Interface mutations in a nanobody against a fluoroacetyl-CoA-specific thioesterase-like domain-containing protein

Target sequence: MAPGLKGQKQTLVCEHNVAGHVGKFSTPSMIQLMEQASSIGVADQLEEGQVSVGIEVNIRHLAAADIGATIVAHAELVEVDRNRLTFNVVAYDADKKIGEGTHKRAIITPRG

Starting nanobody sequence: EVQLLESGGGEVQPGGSLRLSCAASGFTVSTSIMSWYRQAPGKQREWVSTITNSGVIRYAESVKGRFTISRDNAKNTLYLQMSSLRAEDTAVYYCAKLNYNGGVLDLDEGFYWGQGTLVTVKP

In silico complex, binder last:
């Protein structure tokens, strides 16, 4: 497991992932997408039985996105500290950055 | 409160198929990290497959392409569809829920385990 691993995930903005009070892509949905991108980015490097779990989000939601937009989140692993992983995350609506920040995950090795 | 009840095990011929079920109570399967493990006689318990709360799915190399993990959120049930079964797949299969309360400090217990269901693939 080394810095430089990348993941991405996209979603369509629809009535199920907008903030009900404004009808725009919701902050929780953007954060979820960024988490998914991060988890995907390291999944193939996990040992058998291992999982990663989210332990920190530090995110700014910079811009709105309308129903019908395709949002792409990108994650890059930038720090590995024992079982702790730090990602830079960013989300885009086409060319427009709509969110950015950092996300931390921990690798868990379950015991029987 | 957390309970896992496996079913669907039995005897099967090589090349056959079985679907294992794990009925869950005391928690929500769709928001949990769920796994299948198995233990053959005289061997250590080994990981088979995991589905994460974010929908990421992984398989052990020995079962990839033959086994499919899935869940039914309405029934709060985890499944393992097994096909192209081999003698080496004979084992007690365990459903597992990650014991994780939102912090890494709770990791020493690992999983809540079901009682297991026996799968026997006849030679």
């Amino acid at each position: 497991m080394a810095p430089g691993l990348k993941g991405q995930k996209q979603t369509l903005v629809c009535e199920h992932n907008v903030a009900g009070h404004v009808g725009k892509f919701s902050t929780p949905s953007m954060i979820q997408l960024m988490e998914q991108a991060s988890s995907i980015g390291v999944a193939d490097q996990l040992e058998e039985g291992q999982v990663s779990v989210g332990i920190e989000v530090n995110i700014r939601h910079l811009a709105a996105a309308d129903i019908g937009a395709t949002i792409v989140a990108h994650a890059e692993l930038v720090e590995v500290d024992r079982n702790r992983l730090t990602f830079n995350v960013v989300a885009y609506d086409a060319d427009k950055k709509i969110g950015e920040g950092t996300h931390k995950r921990a690798i868990i090795t379950p015991r029987g | 409160e957390v309970q896992l009840l496996e079913s669907g095990g039995g005897e099967v011929q090589p090349g056959g198929s079985l679907r294992l079920s794990c009925a869950a109570s005391g928690f929500t399967v769709s928001t949990s990290i769920m796994s299948w493990y198995r233990q053959a006689p005289g061997k250590q318990r080994e990981w088979v497959s995991t589905i994460t709360n974010s929908g990421v799915i992984r398989y052990a190399e020995s079962v990839k392409g033959r086994f499919t993990i899935s869940r039914d959120n309405a029934k709060n049930t985890l499944y393992l569809q097994m096909s192209s079964l081999r003698a080496e797949d004979t084992a007690v299969y365990y459903c597992a829920k990650l014991n994780y309360n939102g912090g890494v400090l709770d990791l020493d217990e690992g999983f809540y385990w079901g009682q297991g269901t026996l799968v026997t693939v006849k030679p």

The site on this thioesterase-like protein spans a helical face (Q32 to A43), a loop (L46 to Q50), largely hydrophobic strands (V51, V53, I55, A106, I108) and the C-terminal tail (T109 to G112). The starting nanobody meets the loop with CDR2 R58 and framework W47, the strands with CDR1 I33 and CDR3, and the tail with F111 and W113. Below, target residues are always labelled as such, and all others belong to the nanobody. Numbering is sequential along each chain and follows no antibody scheme. All structures and binding outcomes here come from computational prediction, not from measurement.

Round 1. T50M, S54Q and R58F together are predicted to impair binding relative to the starting design. The variant cannot be placed reliably, so its contacts are unknown. R58 originally hydrogen bonds to the backbone of target A43, L46, E47 and Q50, which a phenylalanine side chain cannot do, and this is a plausible cause.

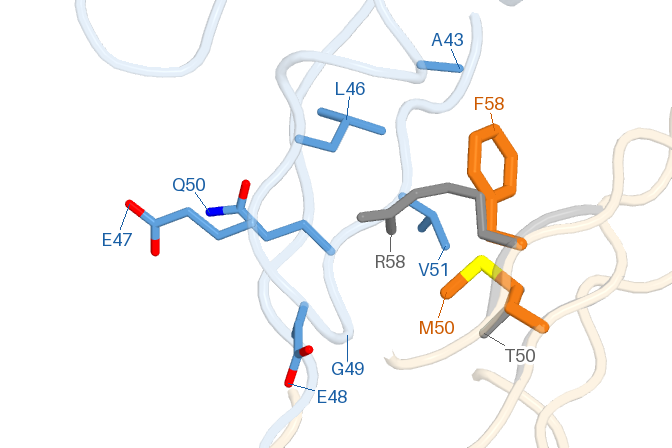
R58F and T50M overlaid on the earlier pose near target A43 and L46 to V51, with old side chains gray, new ones orange and target residues blue. Each close-up shows one of several predicted models, with close polar atoms joined by dashes; the text counts only contacts that most of the models share.

Round 2. With I33L and G110D, predicted binding is weaker. In the starting design, I33 rests against target V51, while G110 grazes target P110 and R111. The variant has no dependable pose to show which mutation matters.

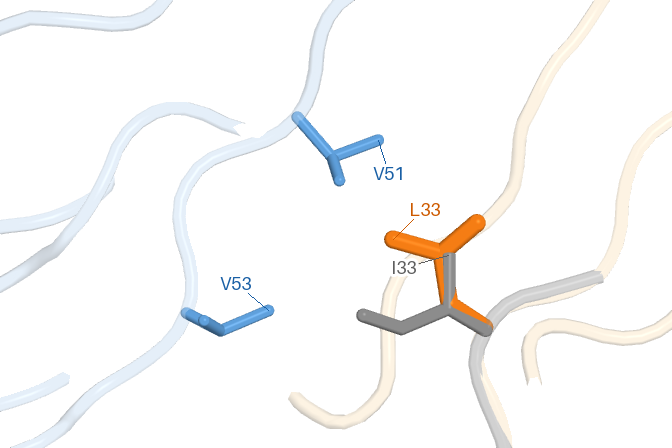
I33L overlaid on the earlier pose, beside target V51 and V53.

Round 3. Pairing T50L with Y100I weakens predicted binding. Beforehand, T50 only brushes target V51, and Y100 lies against target V53 and I108. Isoleucine may cover these strands less well than an aromatic ring, but the variant's placement is too uncertain to confirm this.

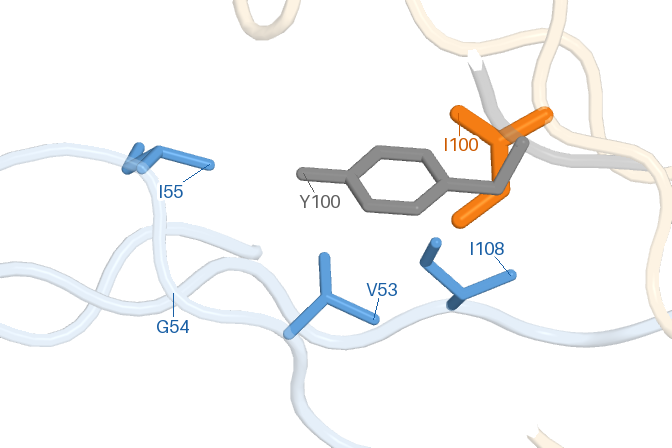
Y100I with target V53, G54, I55 and I108.

Round 4. S54Y, G55E and V56I, all in CDR2, are predicted to improve binding greatly. Where S54 and V56 only skim the helix, Y54 packs against target Q32, E35 and Q36 and hydrogen bonds to target E35, while I56 settles on target S39 and I40. Position 55 makes no lasting contact either way, so fuller coverage of the helix probably explains the gain. This variant becomes the running best.

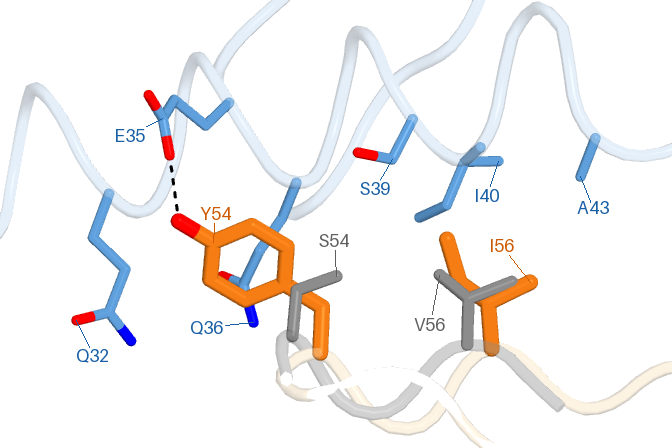
S54Y and V56I with target Q32, E35, Q36, S39 and I40.

Round 5. G103Y and F111S give weaker predicted binding than the running best. Position 103 has no stable contact before or after. S111 still touches target P110 and adds a backbone hydrogen bond with target R111, but a small polar side chain may be a poorer partner for the proline ring.

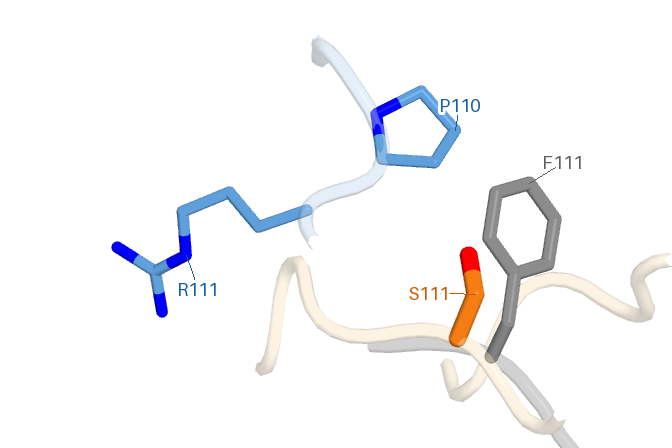
F111S beside target P110 and R111.

Round 6. Predicted binding is stronger with G110S and F111L. L111 keeps a nonpolar contact with target P110, and S110 lightly touches target R111. Nearby, E109 gains packing on target T109 and a backbone hydrogen bond with target R111, which may outweigh the loss of V104's backbone bond to target R84. Both mutations join the running best.

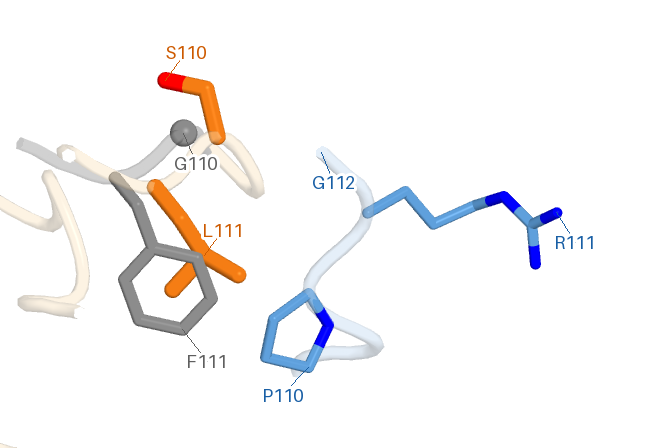
F111L and G110S with target P110, R111 and G112.

Round 7. Y54F, I56W and R58K are predicted to impair binding severely. F54 keeps its helix packing but, lacking the hydroxyl, loses the hydrogen bond to target E35. W56 trades target S39 for target A43, and K58 bonds only to the backbone of target L46. Lysine's amine probably cannot span the loop as arginine's broad guanidinium group does.

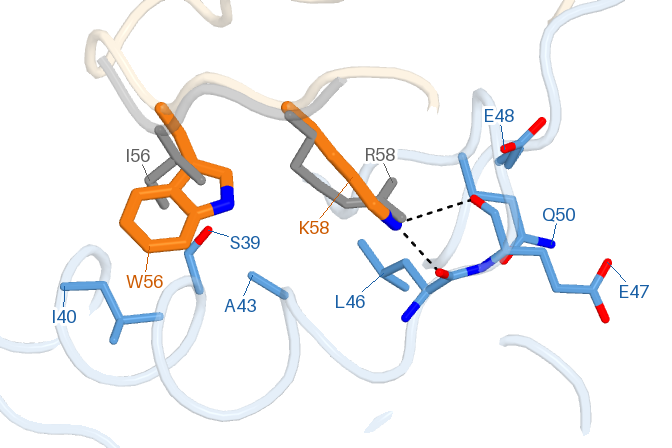
R58K and I56W with target S39, I40, A43 and L46.

Round 8. The CDR3 mutations L98R, V104N and E109N make predicted binding much weaker. In the running best, L98 contacts target I108 and P110, V104 contacts target I55, and E109 lies along the tail. No reliable pose emerges, though placing charged or polar groups on hydrophobic surface is a likely penalty.

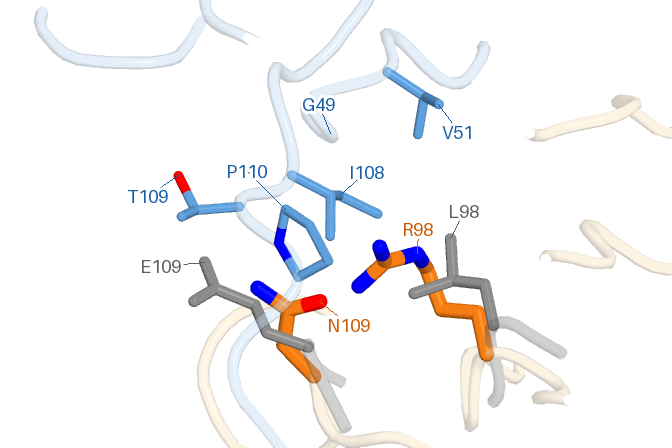
E109N and L98R near target V51, I108, T109 and P110.

Round 9. T50V with L98I is predicted to impair binding. V50 remains marginal, I98 adds target V51 to its partners, and L111 gains contact with target R111, while E109 loses its packing on target T109. These mixed changes do not clearly explain the result.

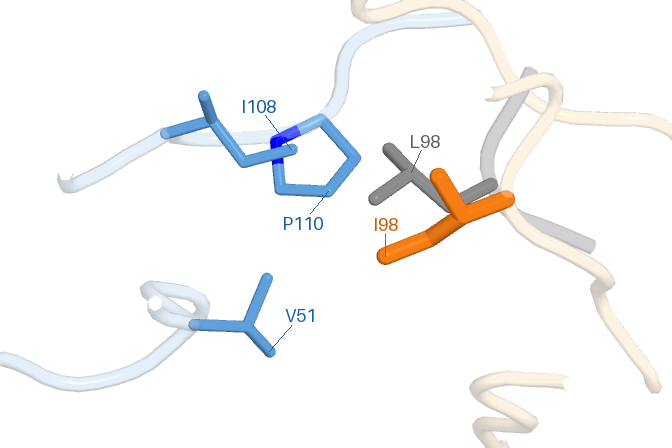
L98I among target V51, I108 and P110.

Round 10. Predicted binding falls sharply with I56R, V104I and S110E. R56 hydrogen bonds to target S39 but gives up target I40 and sits near the like charge of target R105, and Y54 loses packing on target E35. I104 adds contact with target R84 and E110 stays peripheral, so repulsion and poorer helix packing are the likelier causes.

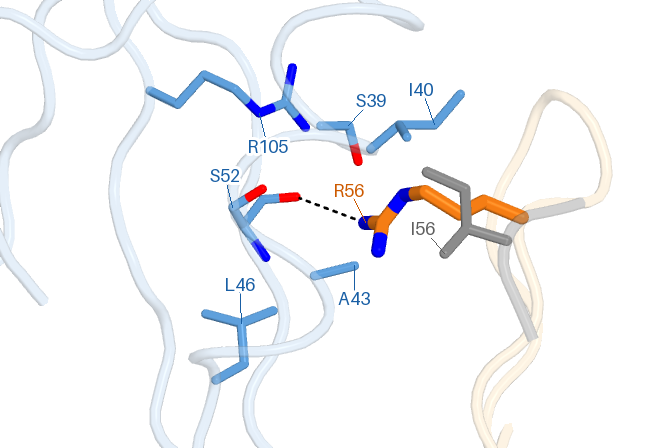
I56R near target S39, I40 and R105.

Round 11. Y54K and I56V are predicted to impair binding greatly. They replace the ring lying on target Q32, E35 and Q36 with a flexible cation and shorten the side chain on target S39 and I40. Both could loosen the hold on the helix, although the variant's position is unresolved.

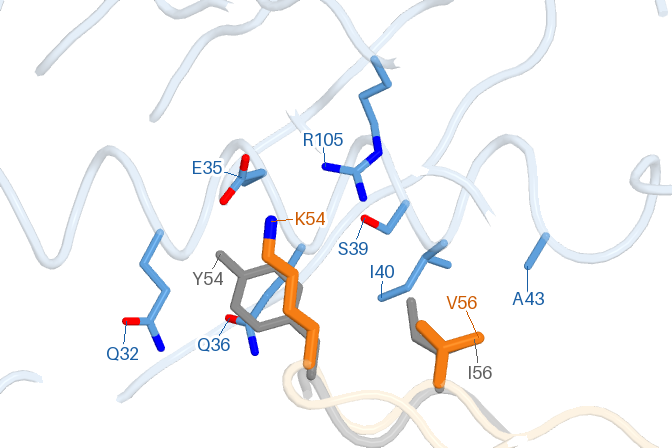
Y54K and I56V overlaid on the earlier pose, with target E35, Q36, S39, I40 and R105.

Round 12. With R58K, L107W and S110D, predicted binding is far weaker. K58 bonds only to the backbone of target A43, and E61 now lies near the similarly charged target E48. W107 exchanges target A106 for target V53, D110 stays marginal, and E109 loses its contacts with target T109 and R111. Both loop and tail appear less well held.

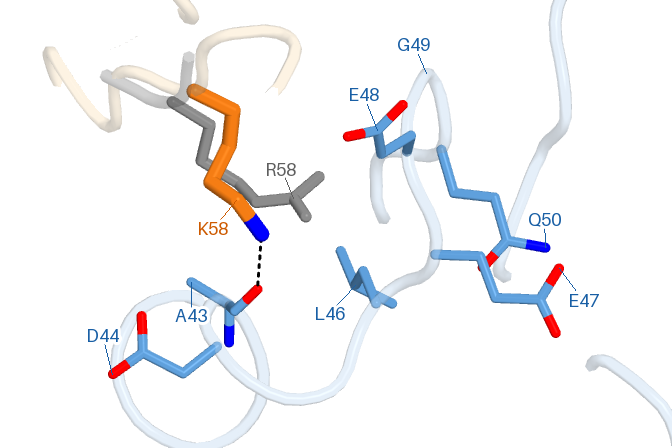
R58K with target A43 and L46 to Q50.

Round 13. Y54R, R58K and Y100F greatly weaken predicted binding. R54 forms a salt bridge with target E35 but leaves target Q32, and F100 stays on target V53. K58 again reaches only the backbone of target A43, suggesting that the salt bridge and gains elsewhere cannot replace the lost loop bonds.

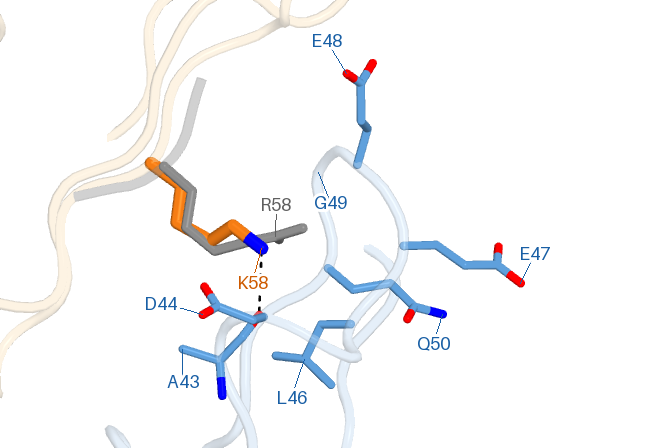
R58K beside target A43, D44 and L46 to Q50.

Round 14. I56M, L98V and E109Q are predicted to impair binding. M56 keeps the same helix partners, and Q109 adds a hydrogen bond to the backbone of target T109. However, the shorter V98 no longer reaches target I108, E61 loses its backbone bond to target E48, and W113 leaves target G112. These losses may outweigh new packing on target V51 and R111.

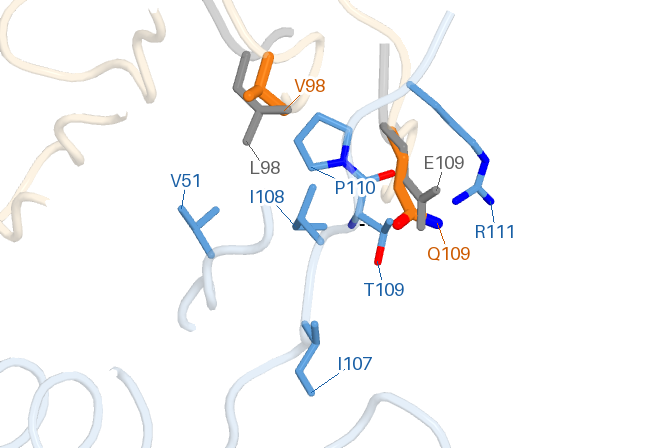
E109Q and L98V with target V51 and I108 to R111.

Round 15. Predicted binding is much weaker after R58N, Y100K and L107Q. K100 still meets target V53, but neither N58 nor Q107 keeps a stable contact. Asparagine is probably too short to bridge the loop, and glutamine too polar for target A106 and I108.

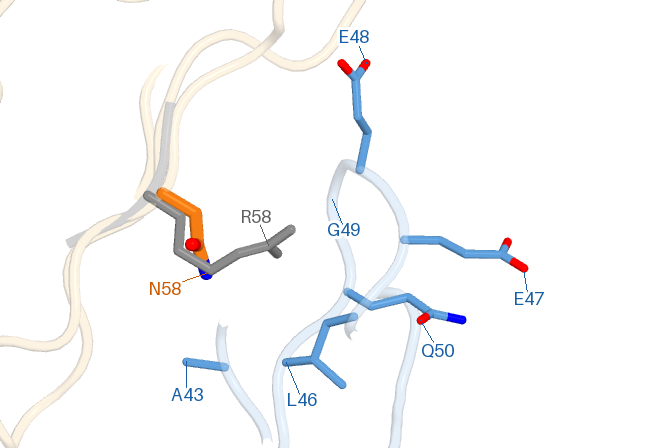
R58N with target A43 and L46 to Q50.

Round 16. Y54V and L107I leave predicted binding essentially unchanged, and the running best is retained. V54 packs against target E35 and makes a backbone hydrogen bond to target Q36. I107 keeps target I108 but not target A106, while L111 gains contact with target R111. Tyrosine at 54 thus appears replaceable, at least with these compensations.

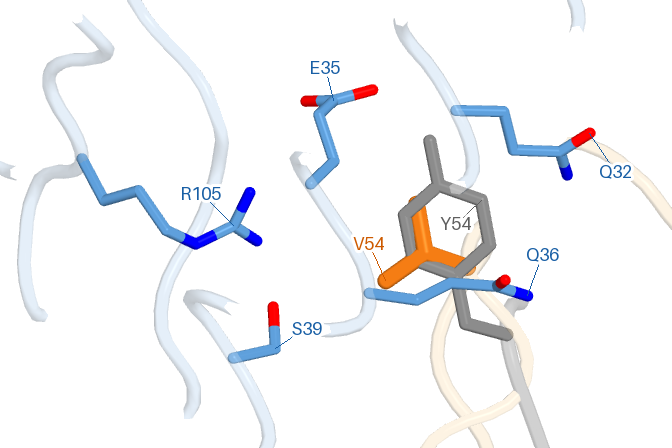
Y54V beside target Q32, E35 and Q36.

Round 17. I56D and E109D are predicted to impair binding severely. D56 hydrogen bonds to target S39 but loses the packing on target S39 and I40. The shorter D109 keeps its backbone bond with target R111 but no longer rests on target T109. A polar bond probably cannot repay the lost packing and the cost of desolvating a carboxylate.

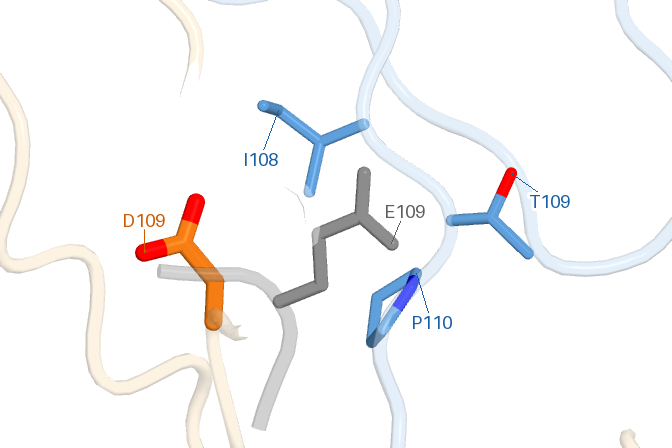
E109D with target I108, T109 and P110.

Round 18. Combining I56W with V104A gives weaker predicted binding. A104 still touches target I55 and gains a backbone bond to target R84. W56 moves off target S39 and I40 onto target A43, to which R58 no longer bonds, suggesting that the bulky ring disturbs its neighbour.

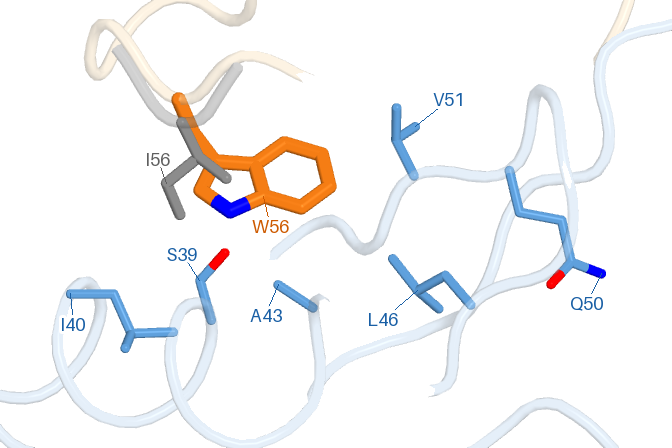
I56W with target S39, I40, A43 and L46.

The best design overall is that of round 6, carrying S54Y, G55E, V56I, G110S and F111L. Its predicted binding is far stronger than that of the starting nanobody, and its interface is modelled with moderate confidence.

Final sequence: EVQLLESGGGEVQPGGSLRLSCAASGFTVSTSIMSWYRQAPGKQREWVSTITNYEIIRYAESVKGRFTISRDNAKNTLYLQMSSLRAEDTAVYYCAKLNYNGGVLDLDESLYWGQGTLVTVKP

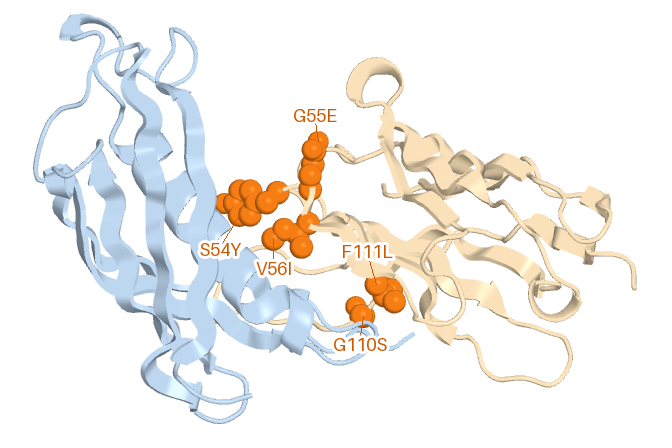
The final complex, with the target pale blue, the nanobody pale orange and side chains that differ from the start shown as orange spheres.

Because every round changes several residues, the preferences of individual positions are inferences. At the target loop, the predictions favor arginine at nanobody position 58, bonding to the backbone with W47 and E61 alongside; every variant with lysine, asparagine or phenylalanine there fares worse. On the helix, they favor an uncharged packing residue at 54 (tyrosine, or possibly valine) and isoleucine at 56. Positive charge at 54, and either charge or great bulk at 56, appear best avoided.

Across the strands, the predictions favor hydrophobic or aromatic cover from I33, L98, Y100, V104 and L107, with isoleucine apparently tolerated at 107. At the tail, they favor E109 pairing with the target backbone, leucine at 111 against target P110, and W113 against target G112. They disfavor polar replacements on the hydrophobic surfaces, and new hydrogen bonds or salt bridges that come at the expense of this packing or of the R58 network.